Client: A leucine on one of the target's helices is surrounded by aromatic rings from my nanobody. The target is an archaeal DUF4065 domain-containing protein.

Target sequence: MEDNARDYIIDSGMKLLGQQTLANEKGRRSFQSLCFLMQCMAGEHNYKFDWRNSRPYSETLEDEMSEKLAAALRGYPTTKNKDFLQIISGLEEGTLNAHELLDISASYEFVKRAIVLEGRRAIEFITEHPDKKSLVDRLCPNEDYMQIDSKLGQLSHDMQELIRLNLG

Starting nanobody: EVQLVESGGGLVQPGGSLRLSCAASGRTSSIFAMGWFRQAPGQEREFVALIFLRSGYTDYSDSAKGRFTISRDNAKNTVYLQMNSLKPEDTGVYFCAAWAVGPLFRRYWGQGTQVTVSS

Predicted starting complex, target first:
Amino acid sequence: MEDNARDYIIDSGMKLLGQQTLANEKGRRSFQSLCFLMQCMAGEHNYKFDWRNSRPYSETLEDEMSEKLAAALRGYPTTKNKDFLQIISGLEEGTLNAHELLDISASYEFVKRAIVLEGRRAIEFITEHPDKKSLVDRLCPNEDYMQIDSKLGQLSHDMQELIRLNLG
Amino acid sequence: EVQLVESGGGLVQPGGSLRLSCAASGRTSSIFAMGWFRQAPGQEREFVALIFLRSGYTDYSDSAKGRFTISRDNAKNTVYLQMNSLKPEDTGVYFCAAWAVGPLFRRYWGQGTQVTVSS
């Protein structure tokens, strides 16, 4: 695989989320989720993602993300937060923030694509993790497994479309 | 606002060592990375090393790699630069830098500490 493909994923993530989101653990988790979704959209396997702490995670991406951020910091980094997080927040009625929406979207796609679970089994797997159960309960109150799966599928689709539109 | 105070500079012979310290104060919870730049007379400041405070990730300029080591003590909001095998071309004012998250993504500077490598 070419280094250019991995550079594109990282550079696109930095363009969408901004350097400031990489300064703390929440932002870096969102970066992991975003890059996993972008890799899925491209149909490529540039990074190996595992299920770690109830979300997709790539140690290689984490290391390269640190390298890219460090290189950017060598200059004078005057950056604003990206509008992309605000746009993500508009995907639903504000019960989850942008980081949580990225998290649940990437988690759903990983469970479907990498663990290969569907329907009820996918939702049961996701909600066995307390942090994910909390997100699902807030996003889909009083809904059965079929309704939850349909809503997460639509959310993930909408997230991928939003990513595509903002990359340009 | 973030304040940075450097210490540890001085005069040393070629091949010698120095350890620089930089203590951060003020709104230190917003700092995610700290590092060092240096400036020789008539030159622009050049990057030497940085460290991400939470992860411990380090990055070095080519001239520093293998000779200098950056480290952190998060409890003291302090970073260190251990400089070994010093050369005359390492002479300059060493500035501590901190990168902070806030309304604007900002880099703060210390006042600098002089390092002179001379016979």

Consultant: That is target Leu73, which meets binder Phe32, Trp99 and Phe105, numbering sequentially rather than by an antibody scheme. Binder CDR2 covers target Ser66 to Ala70, while binder Arg54 and Asp59 form salt bridges with target Glu25 and Arg74, respectively. All structures and outcomes here are computed, not measured.

Client: What happens with binder phenylalanine 32 to tyrosine and phenylalanine 105 to tryptophan?

Consultant: The mutant scores below its parent, the best design so far, and has no reliable placement. In the parent, Phe32 touches target Ala23 and Leu73, while Phe105 lies among Gln19, Gln20, Leu73, Pro77 and Thr79. The added hydroxyl or larger ring may fit poorly there.

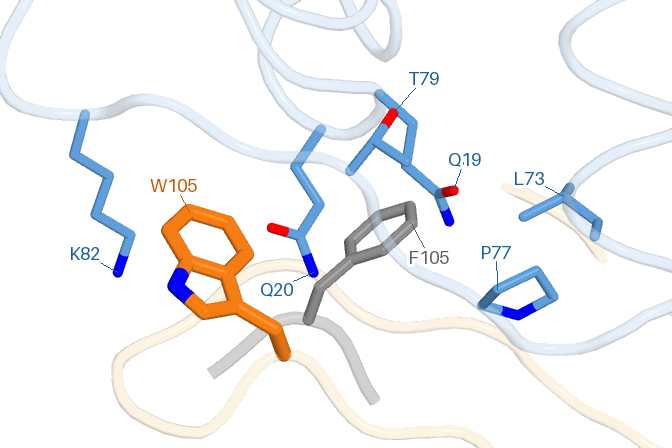
Phenylalanine 105 to tryptophan, old side chain gray and new orange, with target Gln19, Gln20 and Leu73 in blue. Throughout, dashed lines are the polar contacts of just the one model drawn; the text follows the consensus of the predictions, so the two can differ.

Client: And leucine 50 to phenylalanine with glycine 102 to phenylalanine?

Consultant: A large predicted loss. Leu50 rests on target Ala70, and Gly102 grazes target Gln20. Either spot may lack room for a ring, though the mutant's position is too uncertain to show a clash.

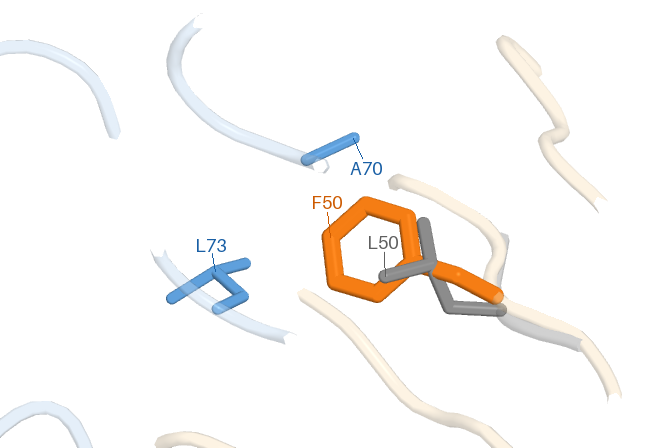
Leucine 50 to phenylalanine, overlaid on the parent's pose near target Ala70 and Leu73.

Client: Tryptophan 99 to arginine and leucine 104 to asparagine?

Consultant: The modelled interface deteriorates sharply, leaving no dependable arrangement. Trp99 covers target Leu73, whereas Leu104 only brushes the target. I suspect the charge introduced beside a hydrophobic side chain, but the replacements are not separated.

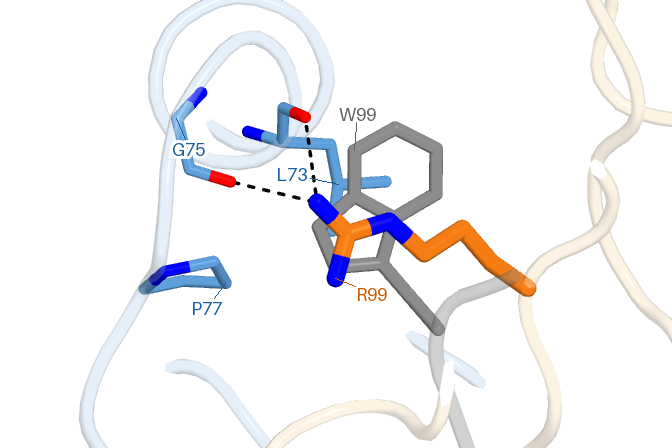
Tryptophan 99 to arginine beside target Leu73, Gly75 and Pro77.

Client: What about leucine 50 to proline and phenylalanine 105 to isoleucine?

Consultant: That scores far below the parent. The original residues contact the target around Ala70 and Leu73; the new contacts are uncertain. Isoleucine stays hydrophobic, whereas proline removes a backbone hydrogen-bond donor and might distort the strand leading into CDR2.

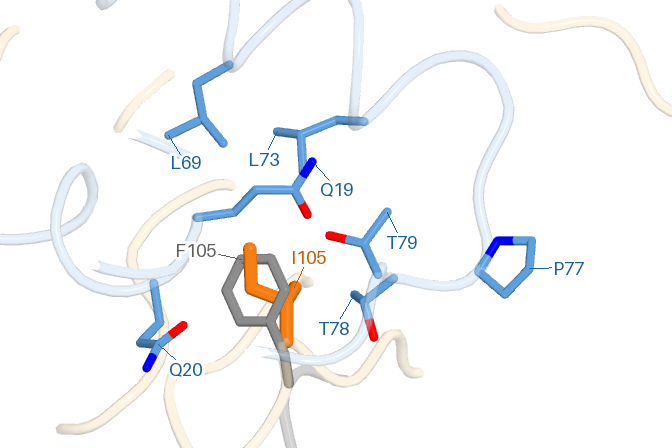
Phenylalanine 105 to isoleucine among target Gln19, Gln20, Leu73 and Pro77.

Client: Aspartate 59 to tryptophan, plus tryptophan 99 to phenylalanine?

Consultant: These are predicted to destabilize the complex greatly. The charge pairing with target Arg74 disappears, and the ring over target Leu73 shrinks. Without a trustworthy structure, either remains a plausible cause.

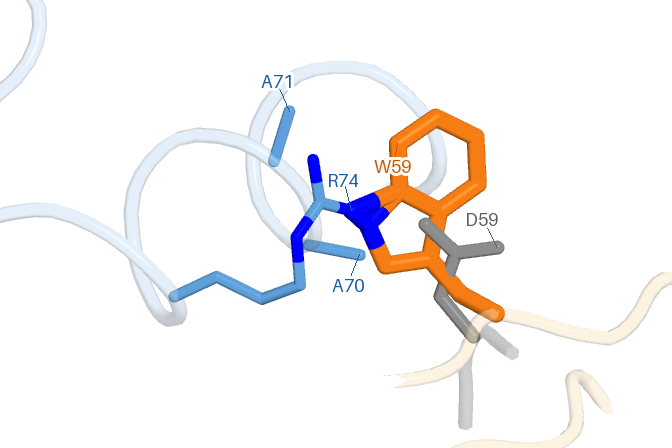
Aspartate 59 to tryptophan near target Ala70, Ala71 and Arg74.

Client: How do phenylalanine 52 to glutamine and tyrosine 57 to isoleucine fare?

Consultant: They bring a steep predicted loss, with no settled placement. The parent's rings together cover target Ser66, Glu67, Leu69 and Ala70. A polar amide and a smaller, branched side chain probably cover that helix less well.

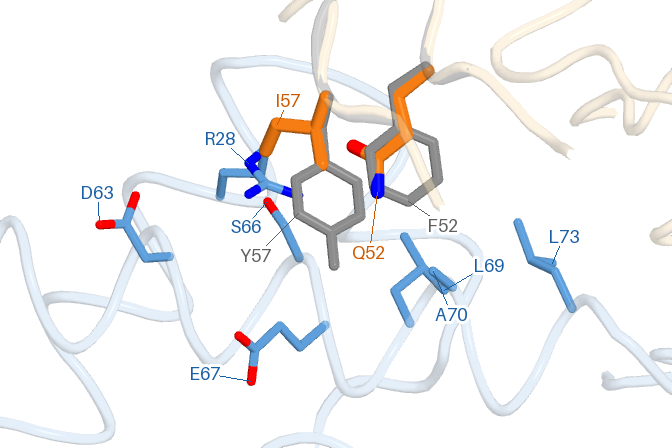
Phenylalanine 52 to glutamine and tyrosine 57 to isoleucine, overlaid on the parent's pose along target Ser66, Leu69 and Ala70.

Client: Phenylalanine 32 to isoleucine with tryptophan 99 to valine?

Consultant: This mutant scores far lower and cannot be placed reliably. Both original rings lean on target Leu73. The replacements are hydrophobic but smaller, suggesting that reach and shape matter too.

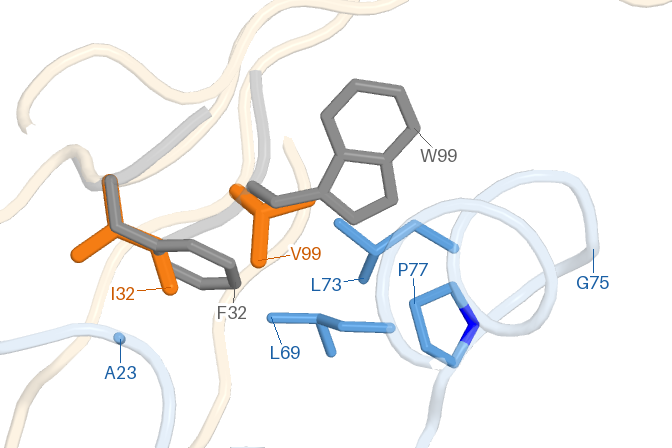
Phenylalanine 32 to isoleucine and tryptophan 99 to valine, superimposed on the parent's pose near target Ala23 and Leu73.

Client: Phenylalanine 52 to leucine and arginine 54 to valine?

Consultant: A predicted gain, making this the parent. Leu52 keeps target Ser66 and Leu69 but releases Ala70. Val54 trades the salt bridge for packing against target Ala23, Asn24, Glu25 and Arg28. Binder Ser55 gains a hydrogen bond to target Ser66, while binder Asp59 leaves target Ala70 and binder Arg107 loses its hydrogen bond to the target Gly75 backbone. The smaller pair may let CDR2 settle more snugly.

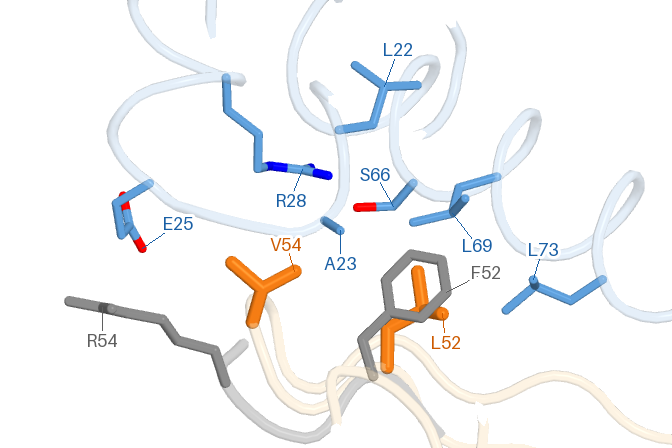
Phenylalanine 52 to leucine and arginine 54 to valine facing target Glu25, Arg28, Ser66 and Leu69.

Client: What of aspartate 59 to threonine and glycine 102 to asparagine?

Consultant: The prediction is essentially unchanged, so the parent stays. Thr59 merely skims target Ala70 and Arg74, losing the salt bridge, and Asn102 loses the backbone hydrogen bond that Gly102 makes to target Gln20 in this parent. Binder Leu50 now reaches target Leu73. Either that compensates or those polar contacts contribute little.

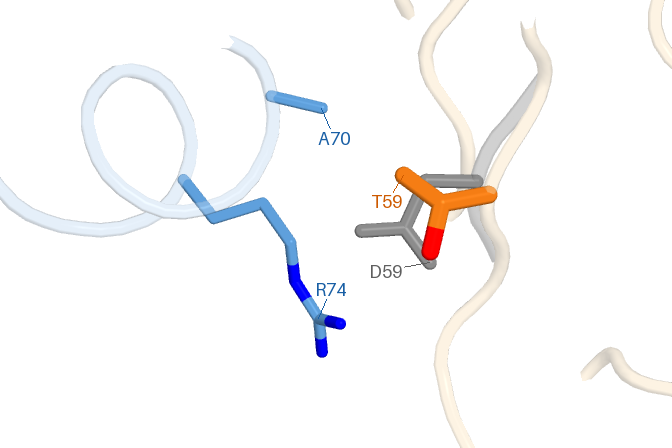
Aspartate 59 to threonine beside target Ala70 and Arg74.

Client: Leucine 50 to phenylalanine with serine 55 to phenylalanine?

Consultant: The modelled interface deteriorates badly, and the new contacts are unclear. Phe55 cannot make serine's hydrogen bond to target Ser66, and Phe50 may crowd target Ala70, where leucine fits.

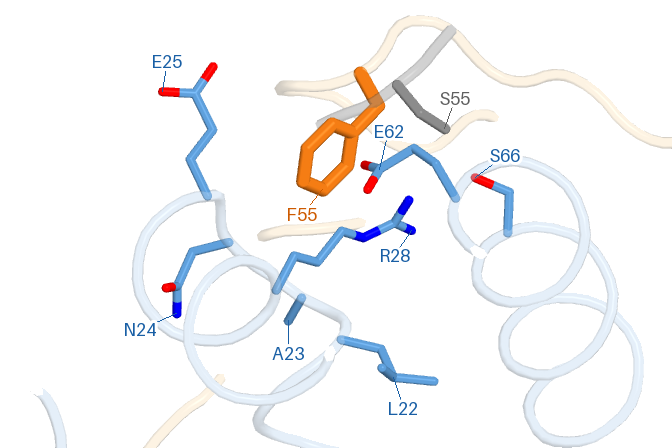
Serine 55 to phenylalanine near target Glu25, Arg28, Glu62 and Ser66.

Client: Suppose we combine leucine 50 to tryptophan, leucine 52 to asparagine, tryptophan 99 to isoleucine and leucine 104 to proline?

Consultant: The predicted loss is large, with no credible binding geometry. Parent residues 50, 52 and 99 cover target Ser66, Leu69, Ala70, Leu73 and Tyr76, while Leu104 is peripheral. Size, polarity and backbone freedom change together, obscuring the cause.

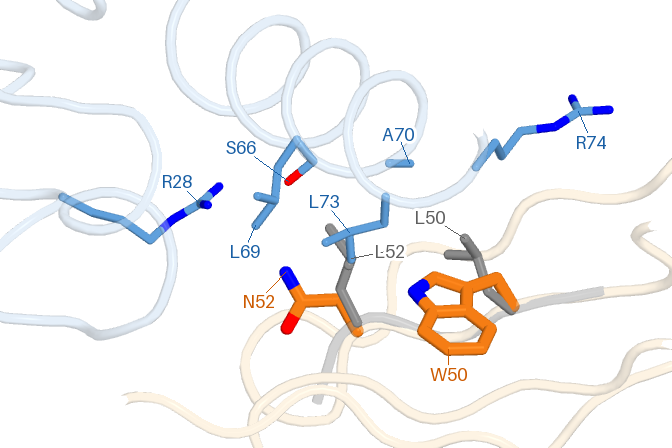
Leucine 52 to asparagine and leucine 50 to tryptophan, overlaid on the parent's pose near target Ser66, Leu69 and Ala70.

Client: Glycine 102 to alanine and phenylalanine 105 to isoleucine?

Consultant: This scores above the parent and replaces it. Ile105 keeps target Gln19, Gln20 and Leu73, exchanging Leu69 for Pro77. Ala102 loses the backbone hydrogen bond to target Gln20, but binder Val101 now rests against that glutamine; binder Arg107 comes off target Tyr76. Position 105 apparently needs no ring, which casts more suspicion on proline in the earlier Ile105 mutant.

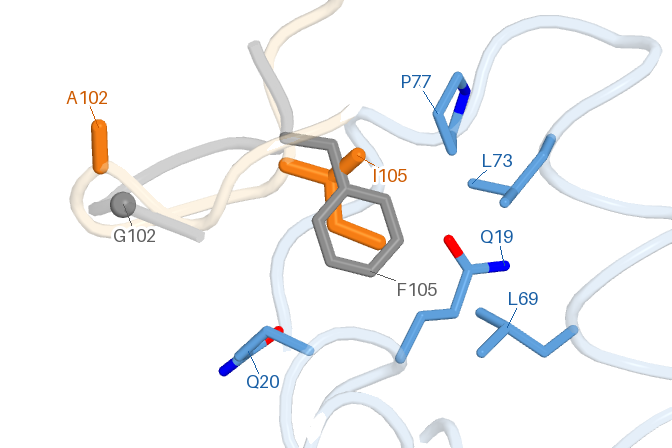
Phenylalanine 105 to isoleucine and glycine 102 to alanine with target Gln19, Gln20, Leu73 and Pro77.

Client: How about phenylalanine 32 to tyrosine, leucine 52 to lysine, aspartate 59 to proline and arginine 107 to tyrosine?

Consultant: Together they are predicted to destabilize the complex severely, leaving its arrangement unresolved. Phe32 and Leu52 share target Leu69, where burying a hydroxyl or charge could be costly. Proline also removes the salt bridge to target Arg74, while Arg107 has little contact to lose.

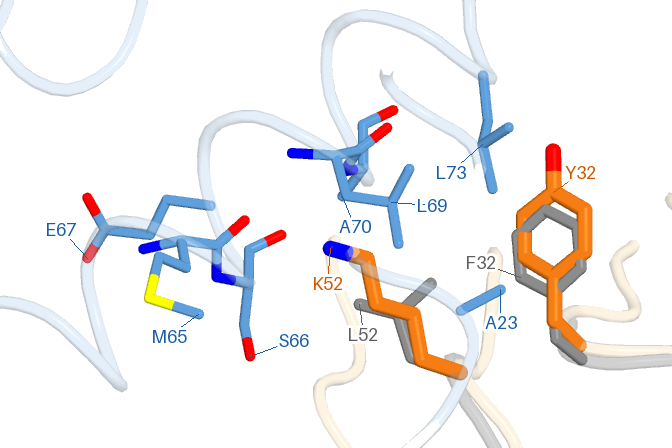
Leucine 52 to lysine and phenylalanine 32 to tyrosine, superimposed on the parent's pose near target Ala23, Leu69 and Leu73.

Client: Serine 55 to arginine, tyrosine 57 to tryptophan, alanine 102 to glycine and leucine 104 to serine?

Consultant: The modelled interface improves, and this becomes the parent. Arg55 gives up the hydrogen bond to target Ser66 for salt bridges with Glu25 and Glu62 and a hydrogen bond to the target's own Tyr57. Those acids plausibly offset the like charge of nearby target Arg28. Binder Trp57 retains target Ser66 and Glu67 but not Ala70. Gly102 regains its backbone bond to target Gln20, and Ser104 settles against target Thr79, whereas leucine made only glancing contacts. No single replacement can take the credit.

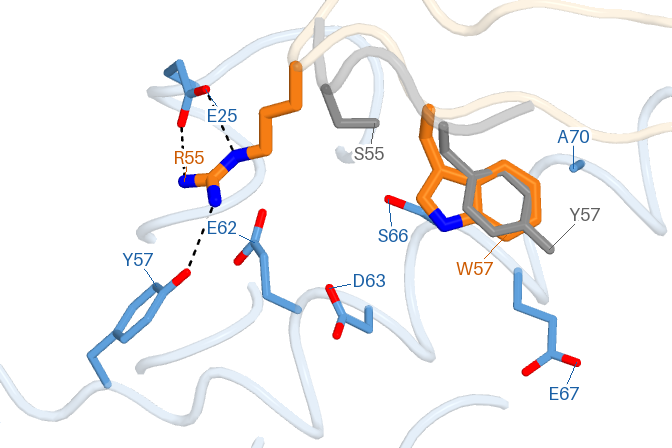
Tyrosine 57 to tryptophan and serine 55 to arginine facing target Glu25, Tyr57, Glu62, Ser66 and Glu67.

Client: Leucine 50 to aspartate with arginine 55 to glutamine?

Consultant: A heavy predicted loss, with no clear placement. Neutral glutamine cannot keep the salt bridges to target Glu25 and Glu62, and aspartate would put a charge against the methyl group of target Ala70. Both could contribute.

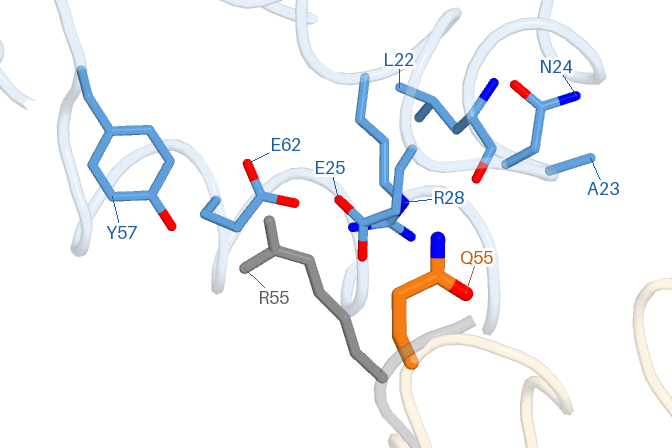
Arginine 55 to glutamine, overlaid on the parent's pose near target Glu25, Tyr57 and Glu62.

Client: Phenylalanine 32 to tryptophan, leucine 50 to phenylalanine, aspartate 59 to glutamate and serine 104 to threonine?

Consultant: That scores far below the parent. Every replacement enlarges a residue already touching the target: Phe32 at Ala23, Leu69 and Leu73, Leu50 at Ala70, Asp59 at Ala70 and Arg74, and Ser104 at Thr79. Crowding seems likely, though no reliable structure confirms it.

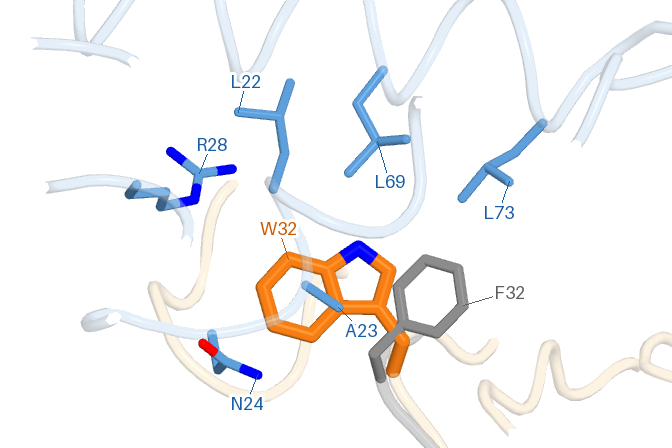
Phenylalanine 32 to tryptophan, superimposed on the parent's pose near target Ala23, Leu69 and Leu73.

Client: Which design is best overall?

Consultant: The one carrying Leu52, Val54, Arg55, Trp57, Ser104 and Ile105, with Gly102 restored. It scores far above the start, and its interface is confidently predicted.

Its sequence: EVQLVESGGGLVQPGGSLRLSCAASGRTSSIFAMGWFRQAPGQEREFVALILLVRGWTDYSDSAKGRFTISRDNAKNTVYLQMNSLKPEDTGVYFCAAWAVGPSIRRYWGQGTQVTVSS

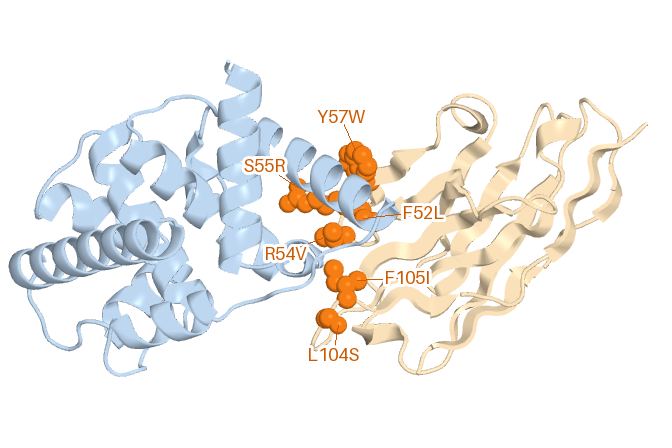
The whole final complex, target pale blue and binder pale orange, with side chains that differ from the start as orange spheres.

Client: So what does this target want from a binder?

Consultant: The predictions favor closely fitted hydrophobic cover for target Leu69, Ala70 and Leu73, supplied by binder Phe32, Leu50, Leu52, Trp99 and Ile105. Around that core, they favor compact valine at 54, arginine at 55 between target Glu25 and Glu62, an aromatic at 57, and small residues at 102 and 104. Binder Asp59 pairs with target Arg74, although that bridge appears dispensable.

They argue against added bulk, charge or proline at 50, polar residues at 52, and replacing Phe32 or Trp99. Every such mutant brings a predicted loss, but each carries other replacements too, so these cautions remain inferences.